Side-chain replacements in an antibody Fv modelled against an anti-sigma factor antagonist

Target, an anti-sigma factor antagonist from Eubacteriales: MEVMFRSSGNVLITLLRGDIDHHTASALRHTIDQSMKEFGCSDLVMDFSGVGFMDSAGIGVVLGRYKKMVKSGGRICISGCSPHVARLLEMAGVFSLVQQADTQRQAELMLQSAPQMTGEV

Starting Fv: VH: EVQLVESGGGLIQPGGSLRLSCSASEFTLSDYAMTWVRQAPGKGLEWVSIIFLKGKTKYADSVKGRFSISRDDSRNTLYLQMNSLRAEDTAVYYCARYRSNDGIYPLGAGFDIWGQGTMVTVSS VL: QSALTQPPSASGSPGQSVTISCTGTRSNIGLFNSVSWYQQHPGKAPKLIISEVHKRASGVPARFSGSKSGNRASLTVSGLQTEDEADYYCSSYDVDTGTTVFGTGTKVTVL

Structure prediction before any mutation:
Amino acid sequence: MEVMFRSSGNVLITLLRGDIDHHTASALRHTIDQSMKEFGCSDLVMDFSGVGFMDSAGIGVVLGRYKKMVKSGGRICISGCSPHVARLLEMAGVFSLVQQADTQRQAELMLQSAPQMTGEV
Amino acid sequence: EVQLVESGGGLIQPGGSLRLSCSASEFTLSDYAMTWVRQAPGKGLEWVSIIFLKGKTKYADSVKGRFSISRDDSRNTLYLQMNSLRAEDTAVYYCARYRSNDGIYPLGAGFDIWGQGTMVTVSS
Amino acid sequence: QSALTQPPSASGSPGQSVTISCTGTRSNIGLFNSVSWYQQHPGKAPKLIISEVHKRASGVPARFSGSKSGNRASLTVSGLQTEDEADYYCSSYDVDTGTTVFGTGTKVTVL
């Protein structure tokens, strides 16, 4: 499994390639959490464009990150899901909680468009 | 050319302090994660410290509490402040750049630019 | 923190192949393609030769190749040349500690 990171302002973009299953899920959660700290990001994009197959452990990774982001006051968006992966997440009710975008760039822009009350508009 | 140049090494007594500098040419330090790696004479490479794009730092357990990594963005220079030096800190100290592909950081990218090293000798 | 384990030395004649092992754990080698390899000639800085287990750095000859299986990464130097005589280090990111670790190093001798 390959994992790559990019930051844009307060948004960490995580690029995933390979399968997500119970063997990789715990390490993926931990690596994302470490990279959020390392890059100083408060918001998360998980890009699924390189994910071929995902089981229920993958659903757990997404929901776990949602819960962590809510607790910290951050936001999460998912991008690039194949029709099969999107159906799995939809059937699990993930999209009632987590925003979806077609592309990584769209997800990044969605999280950057929310107002931050820093005195700037 | 893209280059890193270390300086500030020398001979110091145990318990002393030194500050190493690493000057970058033809790239902006704050666009990259920057690291220090040391190599004792006749020994292998040992990771020492890293500073990330927004200033988050990490240290090896062997130097935690004694060494401090920092950078000055206006001078495009990386620093390693070394306090309470010990004989086992004797090494060549390299600064190195974590590789980035247009702002994308693969987990296994590695360190693509290294300086020539500066020697630190801690001896009574 | 434990270093990645490499054999202390390896040797071969010109034109032969040498393979260097790098043994770690699930958290630093097994789970992700996080291994990089460095060549260091005497008195010189290390030079990145392989990233992400398999990917040659720019300008590195095709005779250098990397792979992994389980918790063990390997560097192979085929068609060995005299300039390949150097020290070789593996390195990886440990996902449990969030830190970089280096291998113990392997001295390659060309006979």

Binder residues are marked HC (heavy chain) or LC (light chain) and numbered sequentially along each chain; unmarked residues belong to the target. All structures and outcomes are computed, with effects on binding inferred from how well each predicted complex rates, and nothing is measured.

The site includes the target's N-terminal strand (E2 to S7), a helical surface running from T24 to F39, and nearby loop residues such as G9 and G40. In the starting model, HC CDR3 lies along the strand, HC CDR2 meets E38 and the loops, and LC CDR1 and CDR3 reach the N-terminus, H23 and the helical surface. Each variant is made from, and compared with, the best design so far, called the current lead.

1. The first variant combines HC K54L, HC I104L, HC L107V and LC V95A, and ranks far worse than the starting design. No reliable complex is predicted. Originally, HC K54 hydrogen-bonds to the G9 and G40 backbone, HC I104 rests against M4 and R6, and HC L107 and LC V95 make backbone hydrogen bonds with V3 and H30, respectively. Leucine cannot supply lysine's side-chain hydrogen bonds, but any of the four replacements may contribute. The starting design remains the lead.

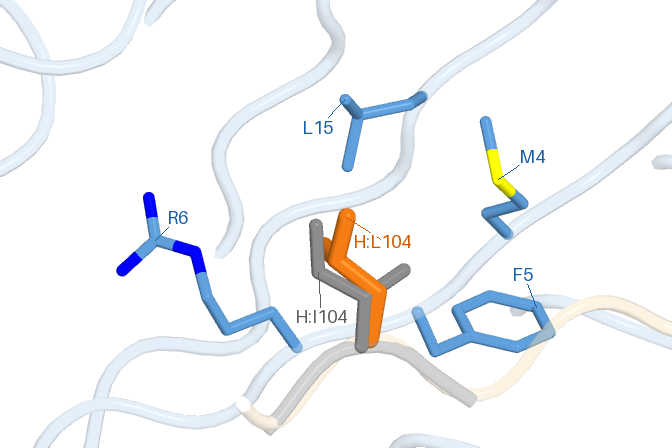
HC I104L near target M4, F5, R6 and L15, with the old side chain gray, the new one orange and target residues blue. Here and below, any dashes link polar atoms that lie close in one sampled model; the text follows the consensus of the predictions, so the two can differ.

2. HC K56N, in CDR2, is predicted to improve binding. The lysine lies against E38, whereas the asparagine forms a hydrogen bond to the backbone of K37. A short, neutral amide probably suits the exposed backbone at this end of the helix better than a long, flexible cation does. This variant becomes the current lead.

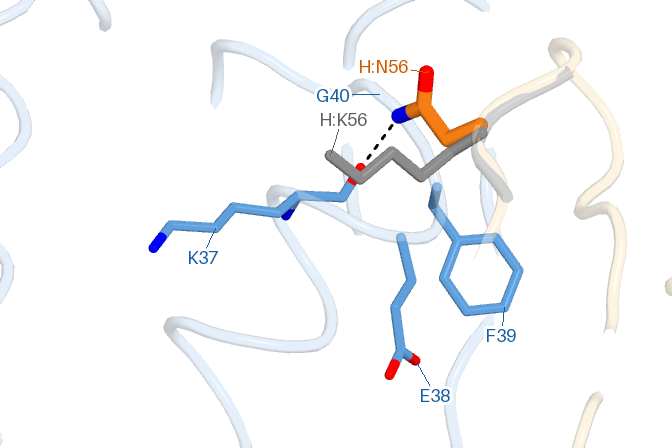
HC K56N beside target K37, E38, F39 and G40.

3. With HC F52L, the modelled interface deteriorates sharply. The phenylalanine in CDR2 sits against E38, and with leucine the Fv has no dependable placement on the target. Both side chains are hydrophobic, which suggests that the ring's size or flat shape matters, either for covering E38 or for supporting the loop. HC F52 stays.

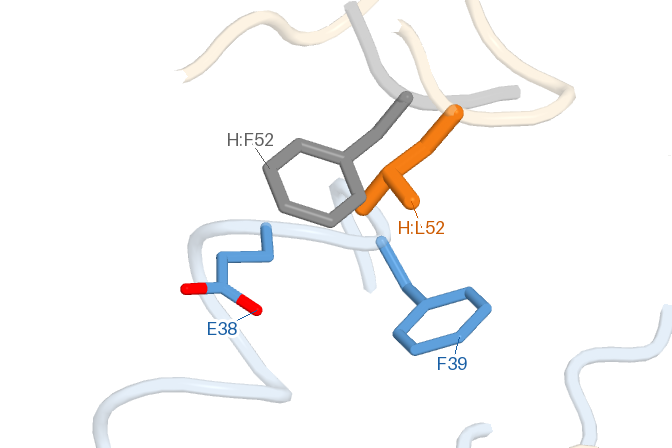
HC F52L with target E38 and F39.

4. HC P106L, in CDR3, gives a predicted loss. Leucine touches M4 just as proline does, but the neighbouring HC L107 loses its backbone hydrogen bond with V3. The replacement may therefore disturb how the loop lies along the target strand while adding no new partner. It is not carried forward.

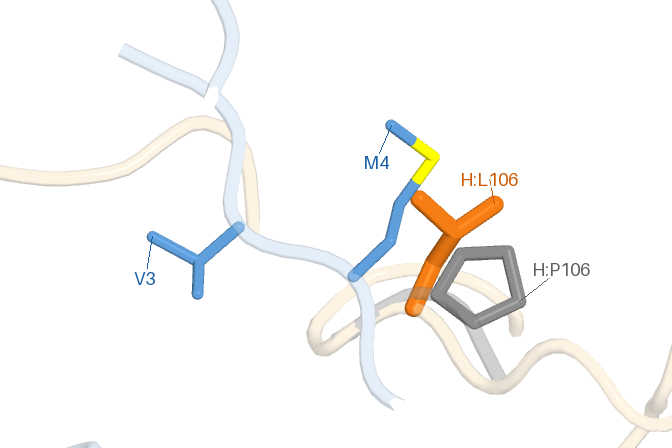
HC P106L next to target V3 and M4.

5. Together, HC N56H, HC Y105W, HC L107M and LC N33F leave the ranking about the same. HC H56 trades the K37 hydrogen bond for contact with K37 and E38, and HC W105 preserves the backbone bond to F5 and the contact with F39. HC M107 lacks the backbone bond to V3 but lies against F5 and T31. LC F33 gives up the M1 backbone bond and E2 contact, and only grazes T31.

Elsewhere, LC F32 reaches T24, the hydrogen bonds from LC R26 to H23 and from LC Y93 to E38 disappear, and LC E52 is no longer close to the like-charged E2. Gains and losses may cancel, and the lead is unchanged.

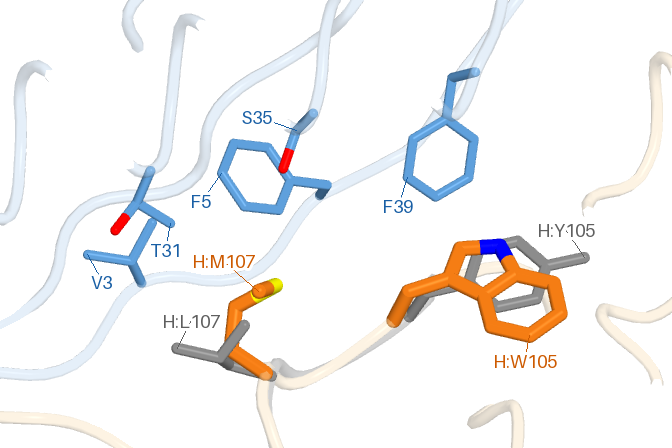
HC Y105W and HC L107M among target V3, F5, T31, S35 and F39.

6. HC Y105L has little effect on predicted binding. Leucine maintains both the backbone hydrogen bond with F5 and the contact with F39. Nearby, HC N56 gains contact with E38, while HC K54 no longer rests against G40. A sizeable hydrophobic side chain appears sufficient here, without a ring or hydroxyl. The lead keeps its tyrosine.

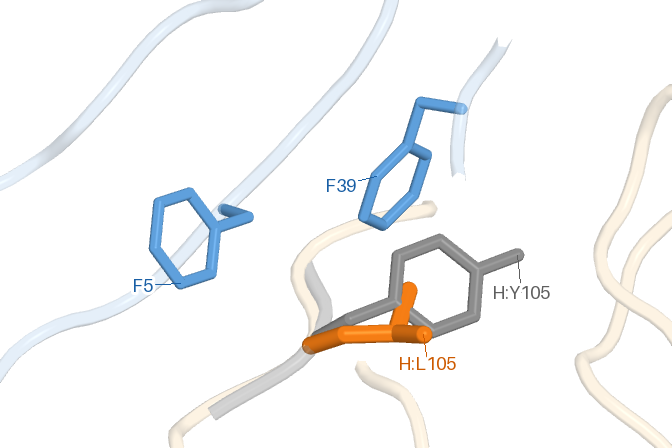
HC Y105L beside target F5 and F39.

7. HC L53A, in CDR2, is predicted to impair binding severely. Leucine lies against F39, whereas alanine makes no consistent contact with the target, and the adjacent HC K54 loses its hydrogen bond to the G40 backbone. The larger side chain probably both covers the aromatic ring and steadies the loop, so HC L53 is retained.

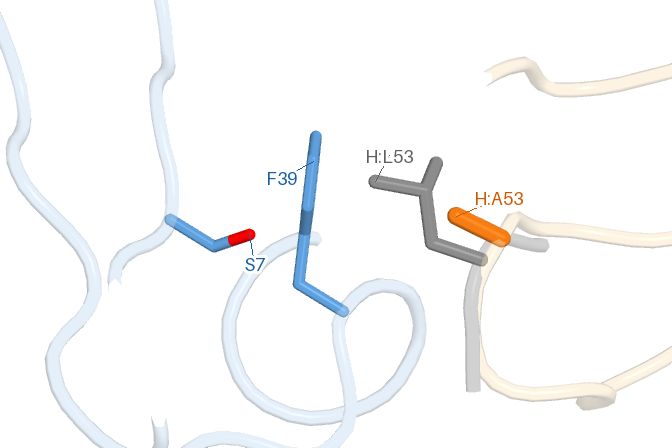
HC L53A with target S7 and F39.

8. Combining HC G103Q, HC Y105N, HC P106L and LC F32D produces a large predicted loss. The model finds no convincing binding arrangement. In the lead, HC G103 brushes F5 and R6, HC Y105 engages F5 and F39, HC P106 touches M4, and LC F32 nestles among M1, V3, A27 and L28. Putting polar groups on two hydrophobic patches is a plausible cause, although HC P106L is also unfavorable alone. None of the four is kept.

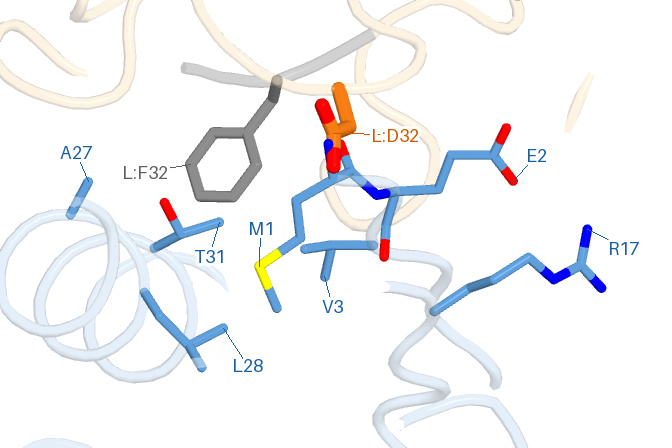
LC F32D, laid onto the earlier design's pose, near target M1, E2, V3, R17, A27, L28 and T31.

9. With HC P106G, the ranking is essentially unchanged. Proline's contact with M4 gives way to a faint touch on V3 and M4. Neither the rigid ring nor its M4 contact seems essential, so the loss with leucine in variant 4 more likely reflects how that particular side chain is accommodated. The current lead stands.

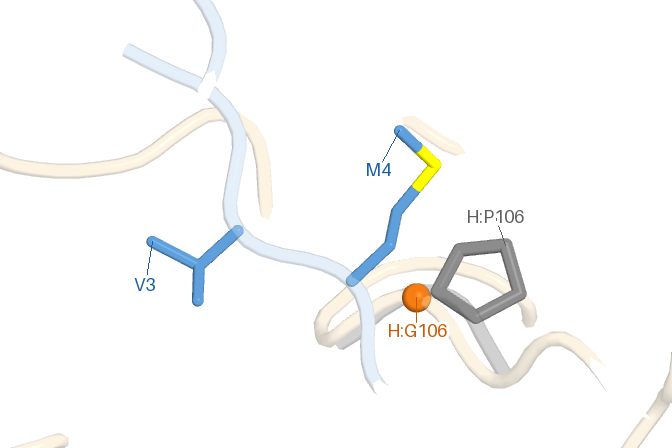
HC P106G alongside target V3 and M4.

10. With HC A33L, in CDR1, the modelled interface improves greatly. Alanine has no persistent target contact, but leucine reaches F39, and HC F52 now meets that ring too. With HC L53 and HC Y105 already there, the added bulk probably completes a hydrophobic pocket around F39. The gain comes despite loss of the hydrogen bond between LC Y93 and E38, and this variant becomes the current lead.

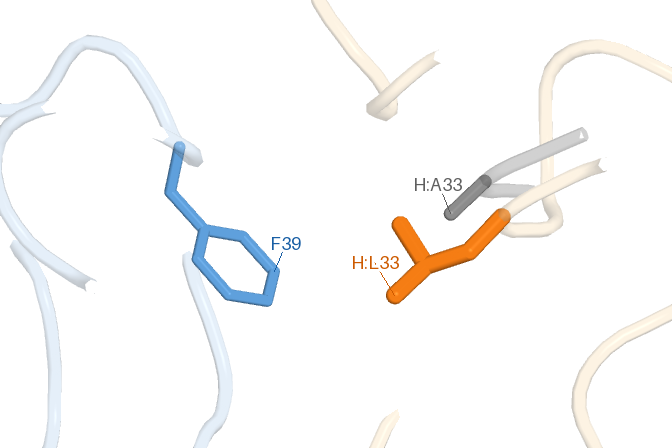
HC A33L and target F39.

11. LC G98V, in CDR3, yields neither a clear predicted gain nor a loss. Glycine only skims Q34 and E38, while valine settles against Q34. A small hydrophobic contact with this polar helix residue apparently adds little, and the replacement is not adopted.

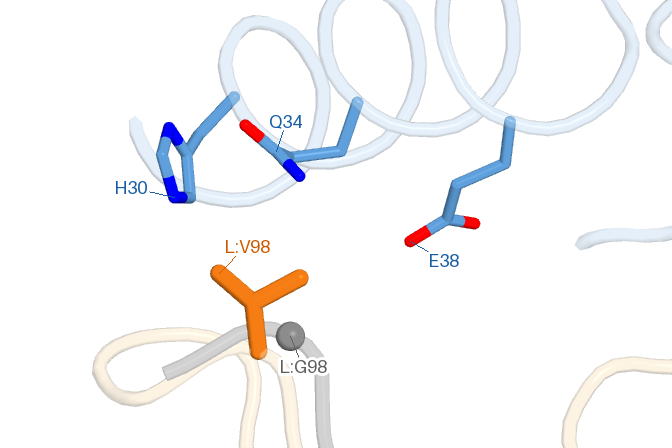
LC G98V near target H30, Q34 and E38.

12. The variant carrying HC L107F, LC R26W, LC E52I and LC V95I ranks worse. HC F107 keeps leucine's backbone bond to V3 and its contacts with V3, F5 and T31. LC I52 removes a negative charge near E2, which it hardly touches. LC I95 turns light contact with A27 and T31 into firmer contact with A27 and H30, plus a backbone hydrogen bond to H30.

LC W26, however, loses arginine's hydrogen bond to the H23 backbone and finds no stable partner. This is the most visible cost, but it is not isolated, and variant 5 loses the same bond with no net change. The lead is retained.

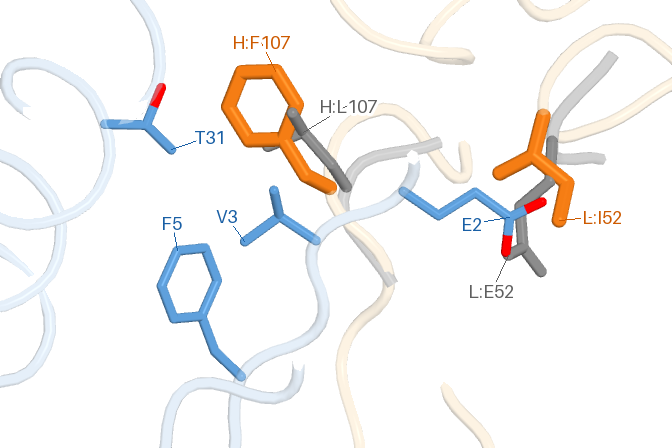
HC L107F and LC E52I with target E2, V3, F5 and T31.

13. HC L107P ranks far worse than the current lead. Proline still touches V3 but loses the backbone hydrogen bond to it, along with the F5 and T31 contacts. LC N33 also shifts, exchanging its M1 backbone bond and close fit against E2 for a hydrogen bond to E2.

Proline has no backbone NH and restricts loop geometry. Since methionine in variant 5 also lacks the V3 bond but contacts F5 and T31, the damage probably comes from losing pairing and side-chain contact together. HC L107 stays.

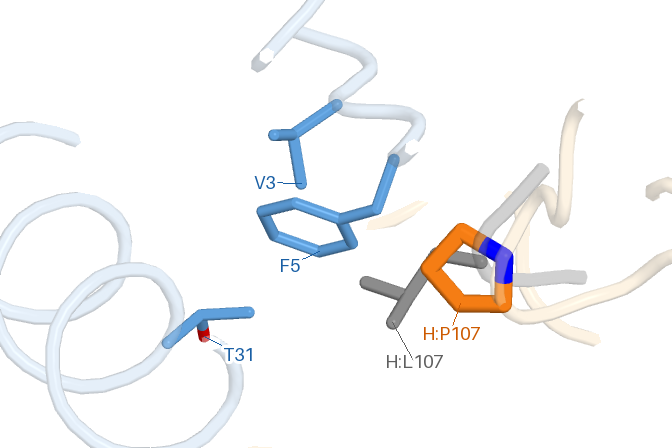
HC L107P beside target V3, F5 and T31.

14. HC Y105V, HC P106V, HC L107F and LC Y93F together are predicted to impair binding greatly. No trustworthy complex emerges. The three HC positions normally run along V3, M4 and F5, with HC Y105 also reaching F39, whereas LC Y93 only grazes Q34 and E38. Two consecutive β-branched residues might distort the loop, but the contacts cannot identify a cause. The variant is discarded.

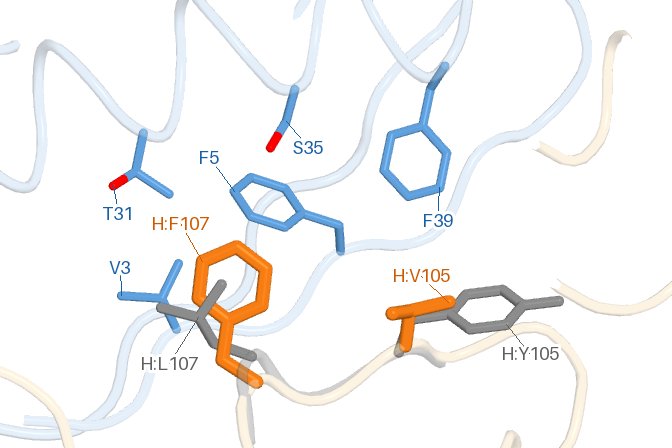
HC L107F and HC Y105V among target V3, F5, T31, S35 and F39.

15. HC K54H brings a predicted loss. Lysine lies against G40 and hydrogen-bonds to the backbone of G9 and G40, while histidine makes only glancing contact with S7, G9 and F39. The long, flexible lysine can presumably reach backbone carbonyls that the shorter ring cannot. The lysine is kept.

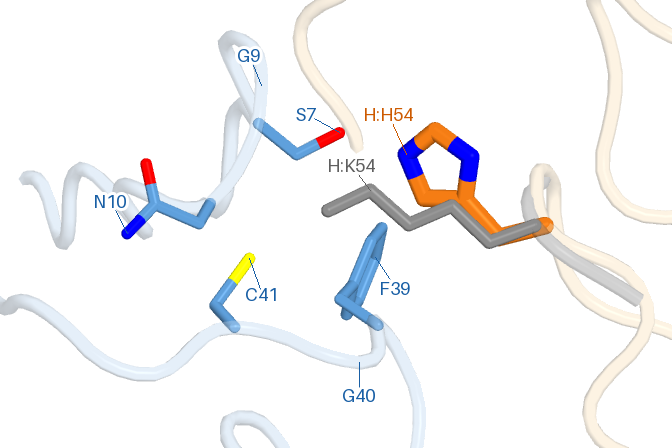
HC K54H near target S7, G9, N10, F39, G40 and C41.

16. With HC P106R, HC A109G, LC D96S and LC G98S, the modelled interface improves. HC R106 maintains the M4 contact, and LC S98 rests against Q34, which glycine only skims. HC position 109 and LC position 96 have no lasting target contact before or after. Elsewhere, HC I104 gains L15 and HC L107 loses T31.

A small adjustment of HC CDR3 or the more positive net charge could help, but the contacts do not clearly explain the gain, and no single replacement can be credited. All four pass into the current lead.

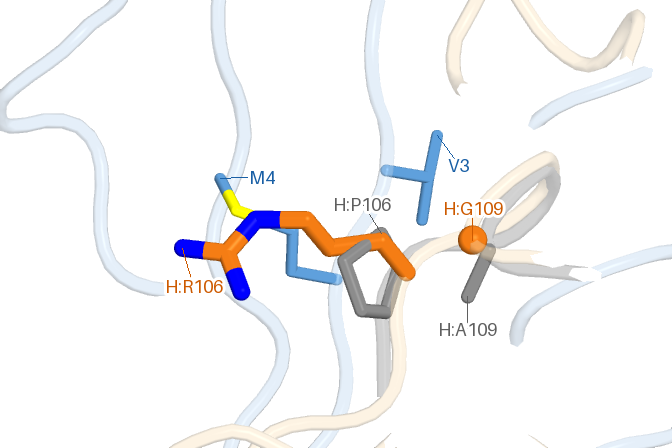
HC P106R and HC A109G with target V3 and M4.

17. LC N33D, in CDR1, leaves predicted binding about level. Aspartate retains the backbone hydrogen bond with M1, a bond that needs no particular side chain. Its close contact shifts from E2 to M1, its negative charge sits near that of E2, and HC I104 loses L15. These changes have little net effect, and the asparagine stays.

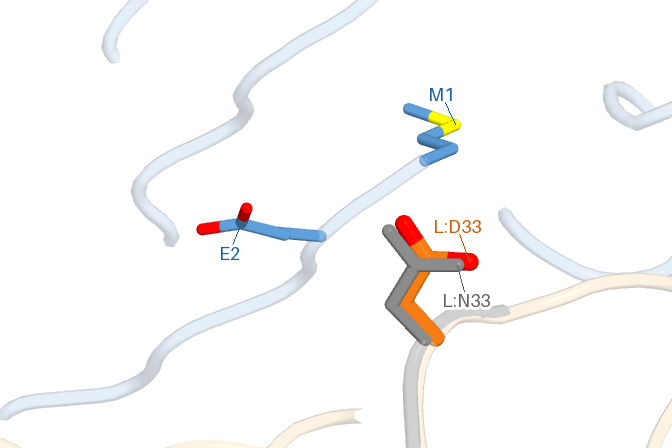
LC N33D beside target M1 and E2.

The best design overall is variant 16, which carries HC A33L, HC K56N, HC P106R, HC A109G, LC D96S and LC G98S. It ranks far better than the start, and its interface is predicted with confidence.

Final Fv: VH: EVQLVESGGGLIQPGGSLRLSCSASEFTLSDYLMTWVRQAPGKGLEWVSIIFLKGNTKYADSVKGRFSISRDDSRNTLYLQMNSLRAEDTAVYYCARYRSNDGIYRLGGGFDIWGQGTMVTVSS VL: QSALTQPPSASGSPGQSVTISCTGTRSNIGLFNSVSWYQQHPGKAPKLIISEVHKRASGVPARFSGSKSGNRASLTVSGLQTEDEADYYCSSYDVSTSTTVFGTGTKVTVL

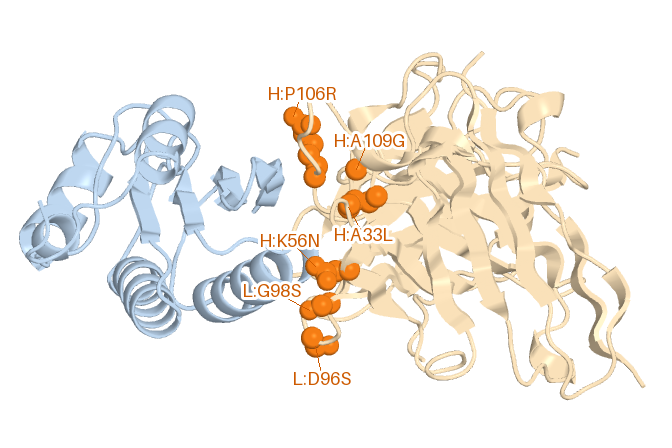
The whole final complex, with the target pale blue, the binder pale orange and side chains that differ from the start shown as orange spheres.

The predictions favor, above all, a hydrophobic enclosure for F39: leucines at HC 33 and HC 53, phenylalanine at HC 52, and a sizeable hydrophobic residue at HC 105, where leucine serves about as well as tyrosine. Around that pocket they favor polar groups that reach the target backbone, namely lysine at HC 54 for G9 and G40, and asparagine at HC 56 for K37 and E38. HC K58 forms a salt bridge with E38, although it is never varied.

Along the N-terminal strand, the favored designs pair the backbones of HC 105 with F5, HC 107 with V3 and LC 33 with M1, while HC I104, HC L107 and LC F32 supply hydrophobic cover. HC 106 accepts proline or glycine, and arginine in combination, and added contact with Q34 alone brings little. The predictions argue against smaller side chains at HC 52 or HC 53, histidine at HC 54, leucine at HC 106 and proline at HC 107. Changing several strand-facing residues at once is also risky, since it often leaves no reliable modelled complex.